# Reading a Minibinder Interface, One Substitution at a Time

The target is the phosphate ABC transporter substrate-binding protein from Gammaproteobacteria bacterium.

Target sequence: MAITTRSMKQNLPALILAAMLAGGWAASASAEVVVIGNKADSVSQLTPEQAEEIYLAKTTTLPDGSPVEVVDLPADNSVRNEFYQNVTGKDASQVKAYWAKRVFTGQGTPPETKPTEAAVVQWVAAGKGRIGYVSPAAADGSVKILLKKKE

Starting minibinder, the first baseline: NIIDFRDDRFDEDFDELIDKFIDELINSKDPKKVMEEFAKFIKRRLERILKEDPSLAEMVYEYLKEKFGELYKEILKKYKEKEEKKEKKKKQ

Predicted structure:
Amino acid sequence: MAITTRSMKQNLPALILAAMLAGGWAASASAEVVVIGNKADSVSQLTPEQAEEIYLAKTTTLPDGSPVEVVDLPADNSVRNEFYQNVTGKDASQVKAYWAKRVFTGQGTPPETKPTEAAVVQWVAAGKGRIGYVSPAAADGSVKILLKKKE
Amino acid sequence: NIIDFRDDRFDEDFDELIDKFIDELINSKDPKKVMEEFAKFIKRRLERILKEDPSLAEMVYEYLKEKFGELYKEILKKYKEKEEKKEKKKKQ
């Protein structure tokens, strides 16, 4: 019972400091995002421009002409924001505006979302032509890495 | 009349549509009719989206709400510019 929201007055300075220190490892450790694909696909690499065209629905195919499907992480996910910023140069509000305009004009709909990076990896591994993005730590041997943005 | 707001098949992007709407409104002899046709077009599009996916309709509605605030300011600016040109002609 020592750690409750009602003891916040006594622990507020420590909680703020601990959050800043604990959050530092997550925030400072990686701005990296990798694009992952199904291991059965013949495509082994994507350029940032190709990833952008696929995710913004400017194309419906991988570079070899085969059909592509994509998923997003949730709108409030920091990995999603890093992906779109790094690959398209769009921040979260710009991505939302892009899709609002395209939905309004009938030119496309945004990708469906998966709730977690693990769900993205599982979905990509389960079918050919499936593309996702995750932090490098979430990528495992069930998928292959198509794009790794370096700093 | 290049813009037909009654056409359900629309191939132009949103920003081009808005630019053409503003130009037609500012230069029209019947701006009330232009506003009415544009409002009907917006309503038909939102209703279609709502039937297909209510969550997409909400996203589009929120964007349009913000955009129409900007649109109002742009229209007022263009009318002020038109009035200033009239004042310069009268002084000459």

Every structure and every binding outcome here is a computational prediction; none was measured in an experiment.

## F14L + L56Y

In the starting binder, F14 on helix 1 lies against the target's K101 and F104. L56, on helix 3, sits against the target's V103, T109 and P110. One substitution swaps an aromatic ring for a smaller aliphatic chain, and the other does the reverse. How does the interface take the exchange?

The pair ranks far worse than the baseline, which stays as it is. The model finds no pose it can trust, so there are no new contacts to read. Losing the ring at 14 may matter, but this step can't separate the two changes.

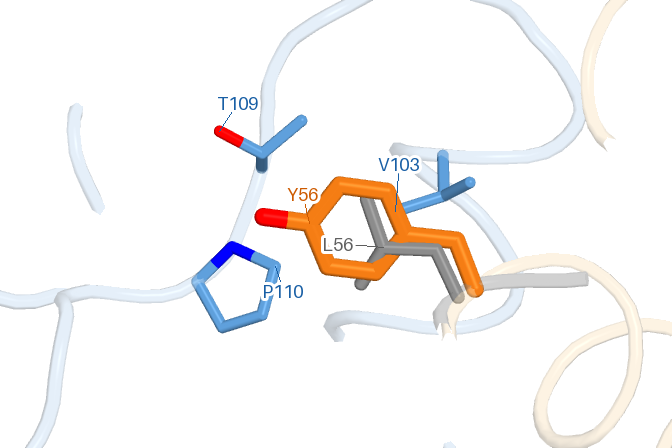
Close-up of L56Y with the target's V103, T109 and P110; the old side chain is gray, the new one orange and the target's residues blue. Each close-up shows one of several predicted models, with close polar atoms joined by dashes; the text goes by what most predictions agree on, which may be fewer bonds.

## I49V + D53H

I49 on helix 2 packs against the target's V103 and F104. D53, in the loop before helix 3, has no lasting contact with the target. What happens when 49 loses a little bulk and 53 trades its negative charge for an imidazole ring?

Predicted affinity rises, and this design becomes the new baseline. V49 now touches only V103, while H53 rests on T109. The whole pose shifts: D13 forms a salt bridge with the target's K101, F14 reaches T105, and the R45 side chain hydrogen-bonds to the backbone of T105. F41 loses F104, and M59 loses V103. The added contacts probably outweigh those lost, though credit can't be divided between the two substitutions.

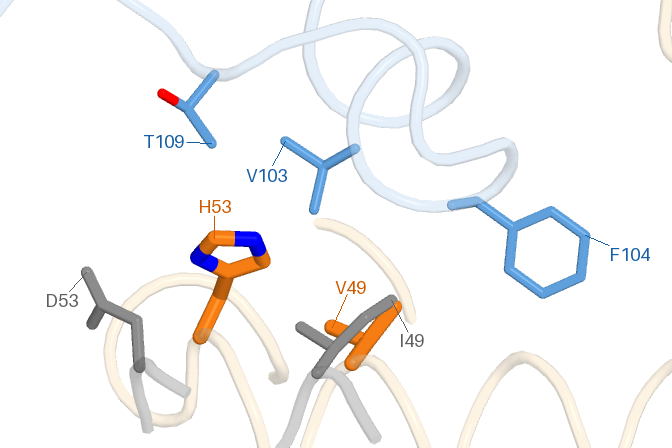
Close-up of I49V and D53H with the target's V103, F104 and T109.

## D13N + F21Y + K67L

D13, in the loop before helix 1, now holds its salt bridge with the target's K101. F21 on helix 1 and K67 on helix 3 have no steady contact with the target. Does the design need the charge at 13?

The triple ranks about level with the baseline, which is kept. N13 is neutral and the salt bridge is gone; Y21 and L67 still touch nothing on the target. The pose moves, and Y63 loses its contact with A97. The D13 salt bridge seems dispensable here, unless another of the changes hides its loss.

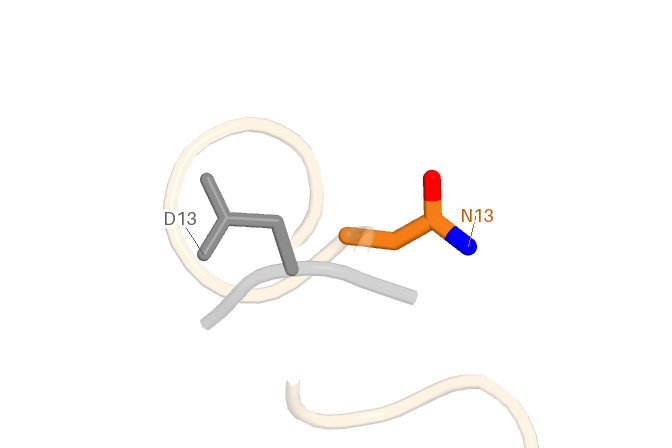
Close-up of D13N, with the old binder laid onto the new pose and no target residue near enough to be drawn.

## D15M + V49I

D15 on helix 1 makes a salt bridge with the target's K101, and V49 sits against V103. One substitution removes a charge; the other restores the isoleucine of the starting design. Which matters more, charge or bulk?

This design is predicted to bind much more weakly, so the baseline stands. No reliable pose emerges. Isoleucine was workable at 49 in the starting design, so suspicion leans toward D15M, whose uncharged side chain cannot pair with K101. The step doesn't prove it.

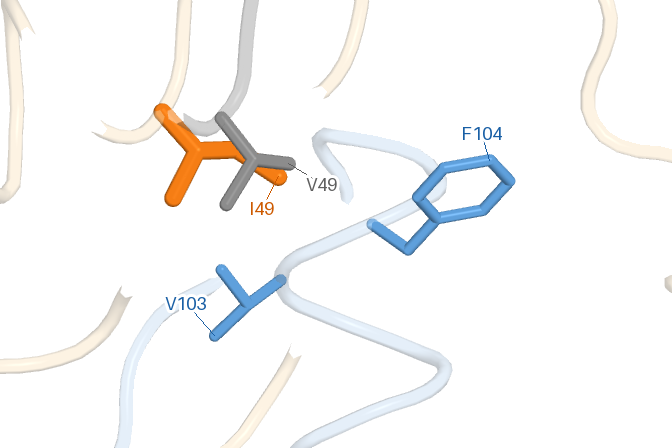
Close-up of V49I with the target's V103 and F104.

## D15E + R45F

Here D15 keeps its negative charge but gains length. R45 on helix 2 lies against the target's F104 and T105, and its side chain hydrogen-bonds to the backbone of both. Can a phenylalanine do the same work as that arginine?

The pair ranks worse, and the baseline is unchanged. E15 makes only a faint contact with K101. F45 still covers F104 and T105, but it has no polar group to replace the arginine's hydrogen bonds. R48 gains one to the backbone of F104, which evidently doesn't make up the difference.

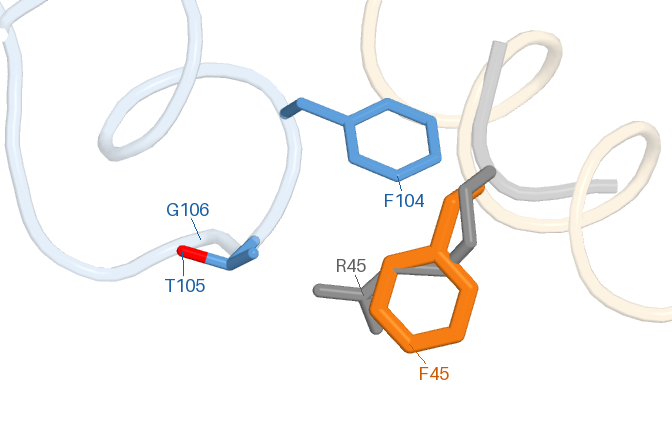
Close-up of R45F with the target's F104, T105 and G106.

## L46A + H53F

L46 on helix 2 only grazes the target's F104, while H53 rests on T109. Alanine trims the first, and phenylalanine turns the second into a purely hydrophobic ring. Is the histidine just a flat surface, or something more?

Predicted affinity falls, and the baseline holds. Yet the contacts hardly change: A46 still grazes F104, F53 still sits on T109, and M59 even picks up V103. These contacts don't explain the drop.

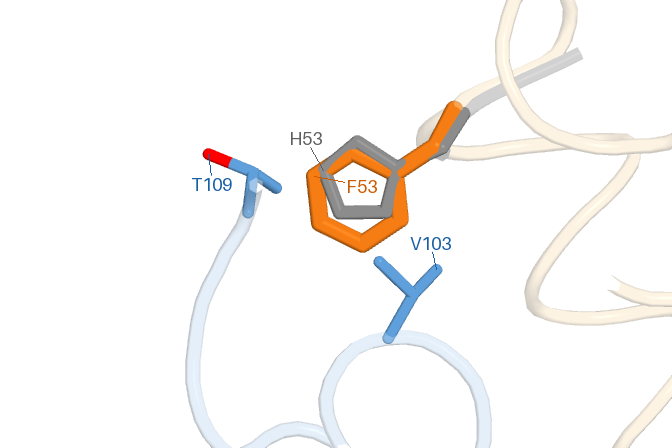
Close-up of H53F with the target's V103 and T109.

## D13E + V60I + L64A

D13 pairs with the target's K101. On helix 3, V60 packs against V103 and F104, and L64 against F104. The substitutions lengthen the acid, enlarge 60 and cut 64 down to a methyl group. How much reshaping can this helix absorb?

The design ranks far worse and is set aside. No dependable pose is found. Alanine offers F104 much less surface than leucine, a likely but unisolated contributor.

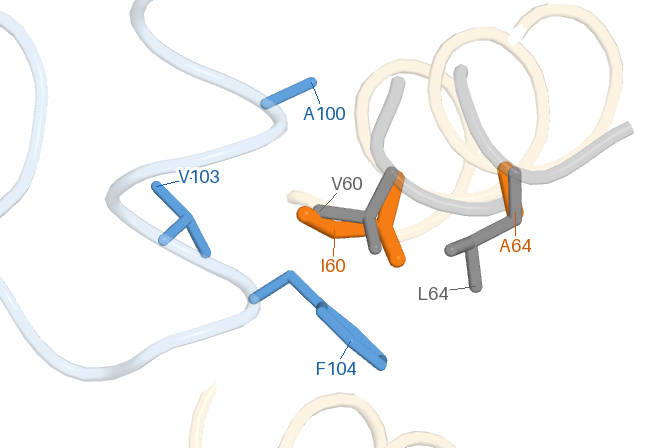
Close-up of V60I and L64A, the variant laid onto the earlier design's pose, with the target's A100, V103 and F104.

## R6K + L46Y + L56Y

R6, in the loop near the N-terminus, touches nothing steadily. L46 grazes the target's F104, and L56 packs against V103, T109 and P110. L56Y returns, now on a different baseline and with different partners. Does tyrosine suit 56 this time?

The triple is predicted to bind more tightly and becomes the baseline. Y56 keeps all three of leucine's contacts, Y46 still only grazes F104, and K6 stays clear of the target. R45 loses its hydrogen bond to the backbone of T105. The larger aromatic surface at 56 may help, but the gain belongs to the set.

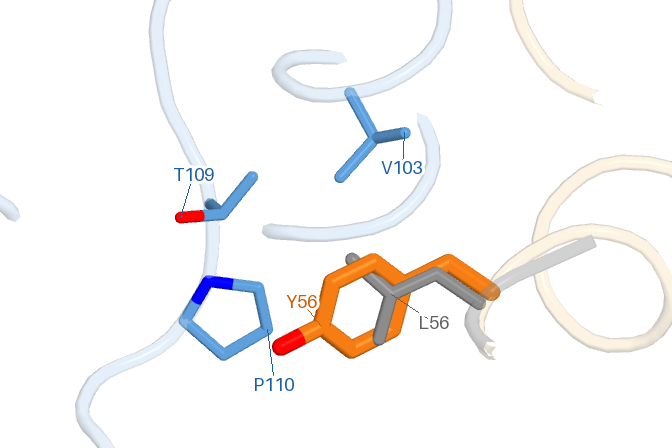
Close-up of L56Y with the target's V103, T109 and P110.

## Y46D + V49Q + Y56W

Y46 grazes the target's F104, V49 packs against V103 and F104, and Y56 covers V103, T109 and P110. The new residues are an acid, a polar amide and a larger ring. Will the surface accept them?

Predicted affinity is far lower, so the baseline remains. The model offers no convincing pose. Polar glutamine is probably a poor match for V103 and F104, though any of the three could be at fault.

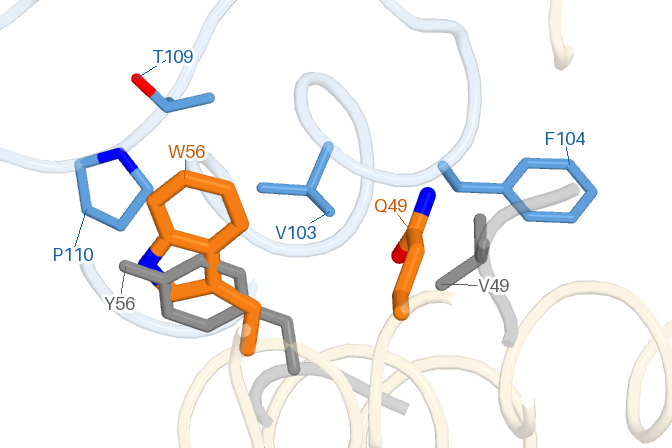
Close-up of Y56W and V49Q with the target's V103, F104, T109 and P110.

## E12Y + Y63Q + L64R

E12, in the loop before helix 1, brushes the target's Q107. On helix 3, Y63 lies on A100 and K101, and L64 on F104. Two of these substitutions put polar or charged groups where tyrosine and leucine were. Can 63 and 64 be made more hydrophilic?

The result ranks far worse, leaving the baseline in place. Again no pose is trustworthy. A charged arginine facing the aromatic F104 in place of leucine plausibly hurts, but the three changes came together.

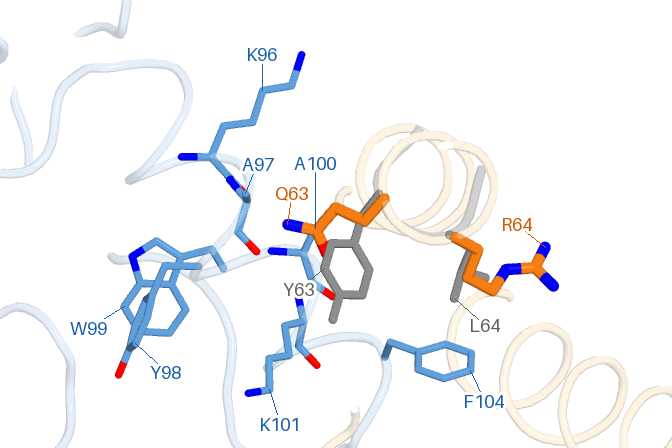
Close-up of Y63Q and L64R, the variant laid onto the earlier design's pose, with the target's K96, A97, Y98, W99, A100, K101 and F104.

## Y56D + V60Y + Y63W

All three positions are on helix 3. Y56 covers the target's V103, T109 and P110; V60 meets A100, V103 and F104; Y63 lies on A100 and K101. One ring disappears, one appears and one grows. Is total aromatic content what counts, or its placement?

This version is predicted to bind far more weakly, and the baseline stays. No pose can be relied on. Aspartate gives up the hydrophobic surface at 56, while tyrosine may be too bulky at 60; neither effect is isolated.

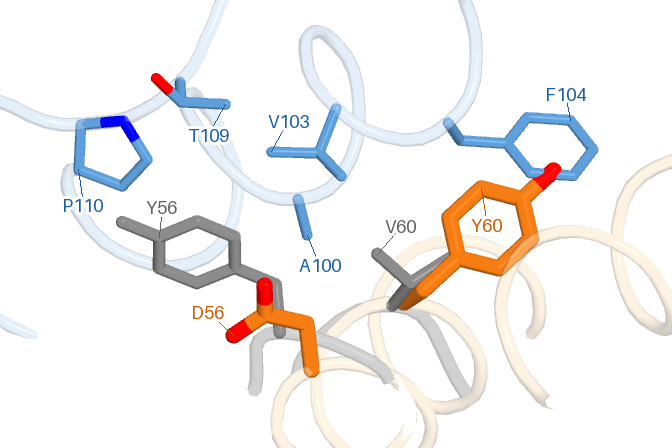
Close-up of Y56D and V60Y, the variant laid onto the earlier design's pose, with the target's A100, V103, F104, T109 and P110.

## I22G + H53N + L64A

I22 on helix 1 has no steady target contact. H53 now rests on the target's V103 and T109, and L64 on F104. Each substitution leaves a smaller side chain. What does the lost bulk cost?

Predicted affinity drops sharply, and the baseline is retained. There is no confident model to inspect. L64A has now appeared in two steps with large losses, consistent with a need for bulk against F104, but it had company both times.

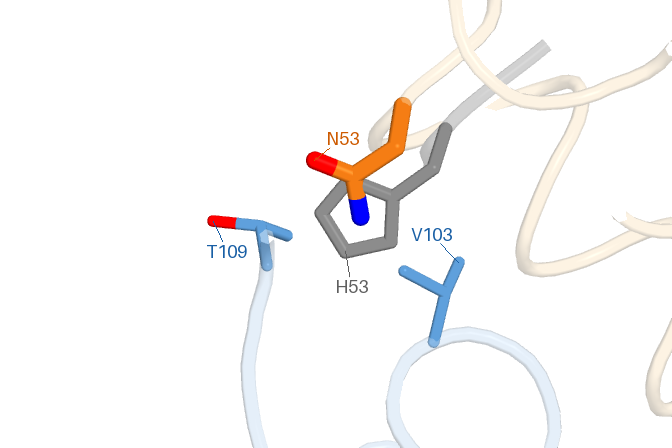
Close-up of H53N with the target's V103 and T109.

## F10I + D11F + D13N

These residues share the loop before helix 1. F10 packs against the target's F104 and T105, D11 brushes Q107, and D13 pairs with K101. The phenylalanine in effect moves one place along. Does its exact position matter?

The design ranks about the same, so the baseline is kept. I10 loses its contacts, but F11 takes up both F104 and T105, a plausible compensation. N13 loses the salt bridge, again without a visible penalty, and the backbone of E12 hydrogen-bonds to Q107.

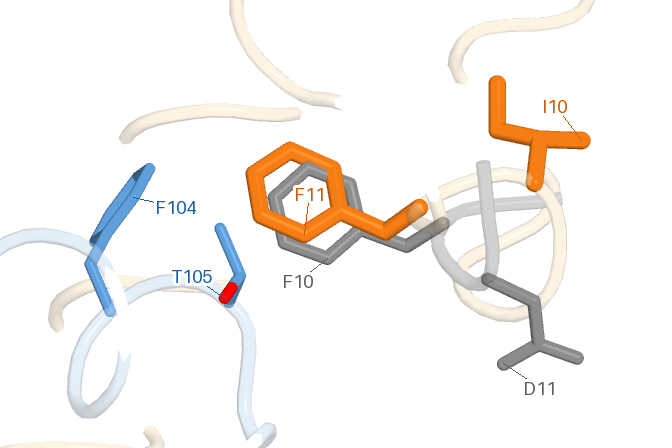
Close-up of D11F and F10I with the target's F104 and T105.

## D15Q + M59Y

D15 holds its salt bridge with the target's K101. M59 on helix 3 packs against K96, W99 and A100. Glutamine removes the charge, and tyrosine replaces a flexible chain with a ring. Can the interface rearrange around them?

It does rearrange, but the design ranks far worse and the baseline stands. Q15 has no steady contact. Y59 touches A97 and A100, giving up K96 and W99. As the pose shifts, D11 replaces D13 as K101's partner, R45 hydrogen-bonds to the backbone of T105, and Y56 trades T109 for K96; F14 loses T105. Neutral glutamine can't replace the salt bridge at 15, which may be part of the cost.

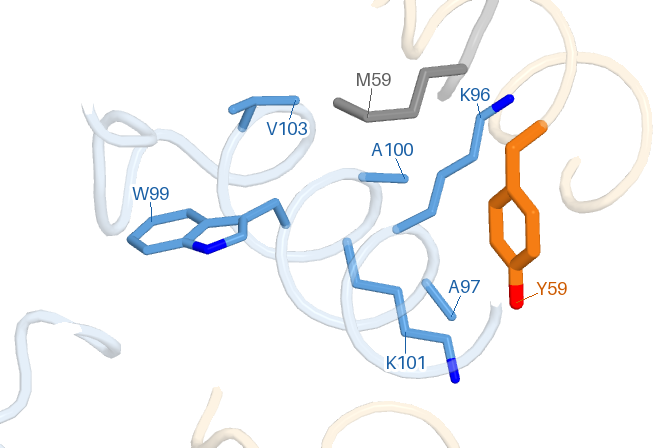
Close-up of M59Y with the target's K96, A97, W99, A100, K101 and V103.

## F10L + M59W + L64M

F10 packs against the target's F104 and T105, M59 against K96, W99 and A100, and L64 against F104. All three replacements are hydrophobic. Is greasy character enough?

Predicted affinity falls steeply, and the baseline is unchanged. L10 keeps T105 but loses F104, while its backbone hydrogen-bonds to Q107. W59 holds K96 and W99 but swaps A100 for P110, and M64 still meets F104. So many contacts survive that they don't account for the size of the loss.

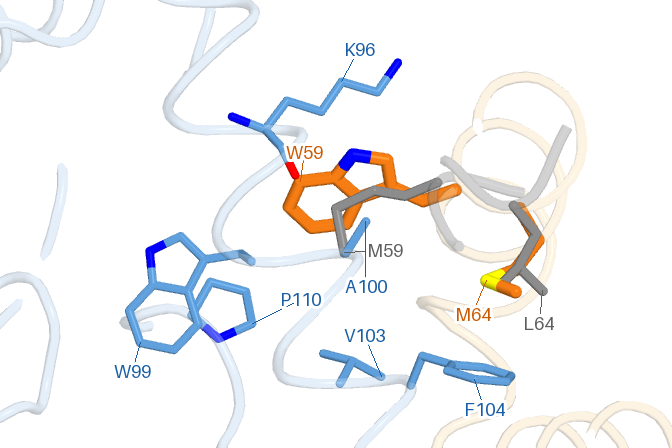
Close-up of M59W and L64M with the target's K96, W99, A100, V103, F104 and P110.

## F5E + A39K + S55K

None of these three residues, in the N-terminal loop, helix 2 and helix 3 respectively, has a steady contact with the target. All the substitutions introduce charge. Can charge at the edges add anything?

The triple ranks better and becomes the baseline. K55 forms a salt bridge with the target's E112, a natural pairing of opposite charges and the likeliest source of the gain. E5 and K39 still touch nothing on the target, though they may contribute in ways the contacts don't show.

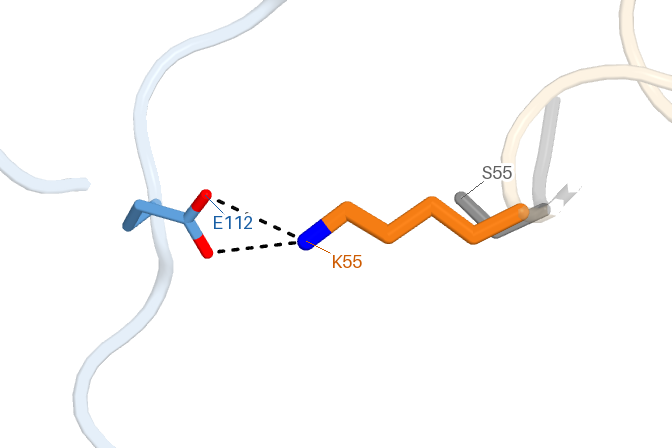
Close-up of S55K with the target's E112.

## The final design

That last baseline is the best design overall, and it ranks far better than the start. It carries F5E + R6K + A39K + L46Y + I49V + D53H + S55K + L56Y.

Final sequence: NIIDEKDDRFDEDFDELIDKFIDELINSKDPKKVMEEFKKFIKRRYERVLKEHPKYAEMVYEYLKEKFGELYKEILKKYKEKEEKKEKKKKQ

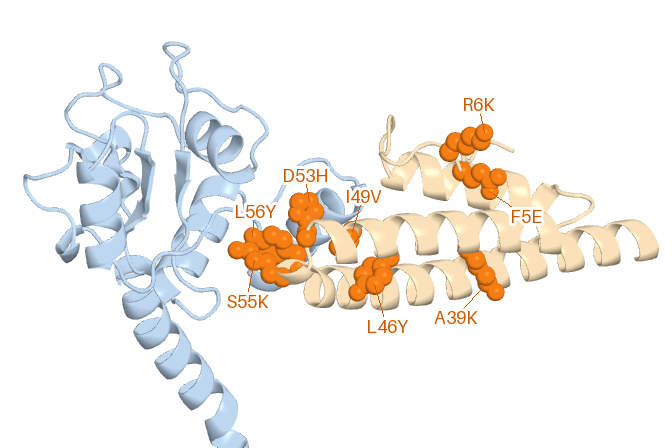
The whole final complex, with the target pale blue, the binder pale orange and the side chains that differ from the start shown as orange spheres.

## What this target wants from a binder

The predictions favor a hydrophobic core gathered around the target's V103 and F104, with charged contacts at its rim. In the binder, helix 3 carries much of that core: Y56, M59, V60, Y63 and L64. Every replacement tried at 59, 60, 63 or 64 came with a large predicted loss, even when it was hydrophobic, so fit appears to matter as well as greasiness. Because those changes always came in groups, the evidence for any single position is suggestive. At 56, tyrosine is favored; tryptophan and aspartate appeared only in losing sets.

On helix 2, a small aliphatic residue suits 49, and R45 is worth keeping for both its packing and its side-chain hydrogen bonding. Phenylalanine at 14 and histidine at 53 are the safer choices, again from grouped evidence.

For charge, the predictions favor an acid at 15 facing the target's K101, with aspartate the best supported, and a lysine at 55 facing E112. The acid at 13 looks optional, since asparagine there twice left the ranking about level. The loop before helix 1 can also supply its phenylalanine from 10 or 11.

What to avoid, then, is polar or charged side chains against V103 and F104, trimming L64, and assuming that a bigger ring or a preserved contact means stronger predicted binding.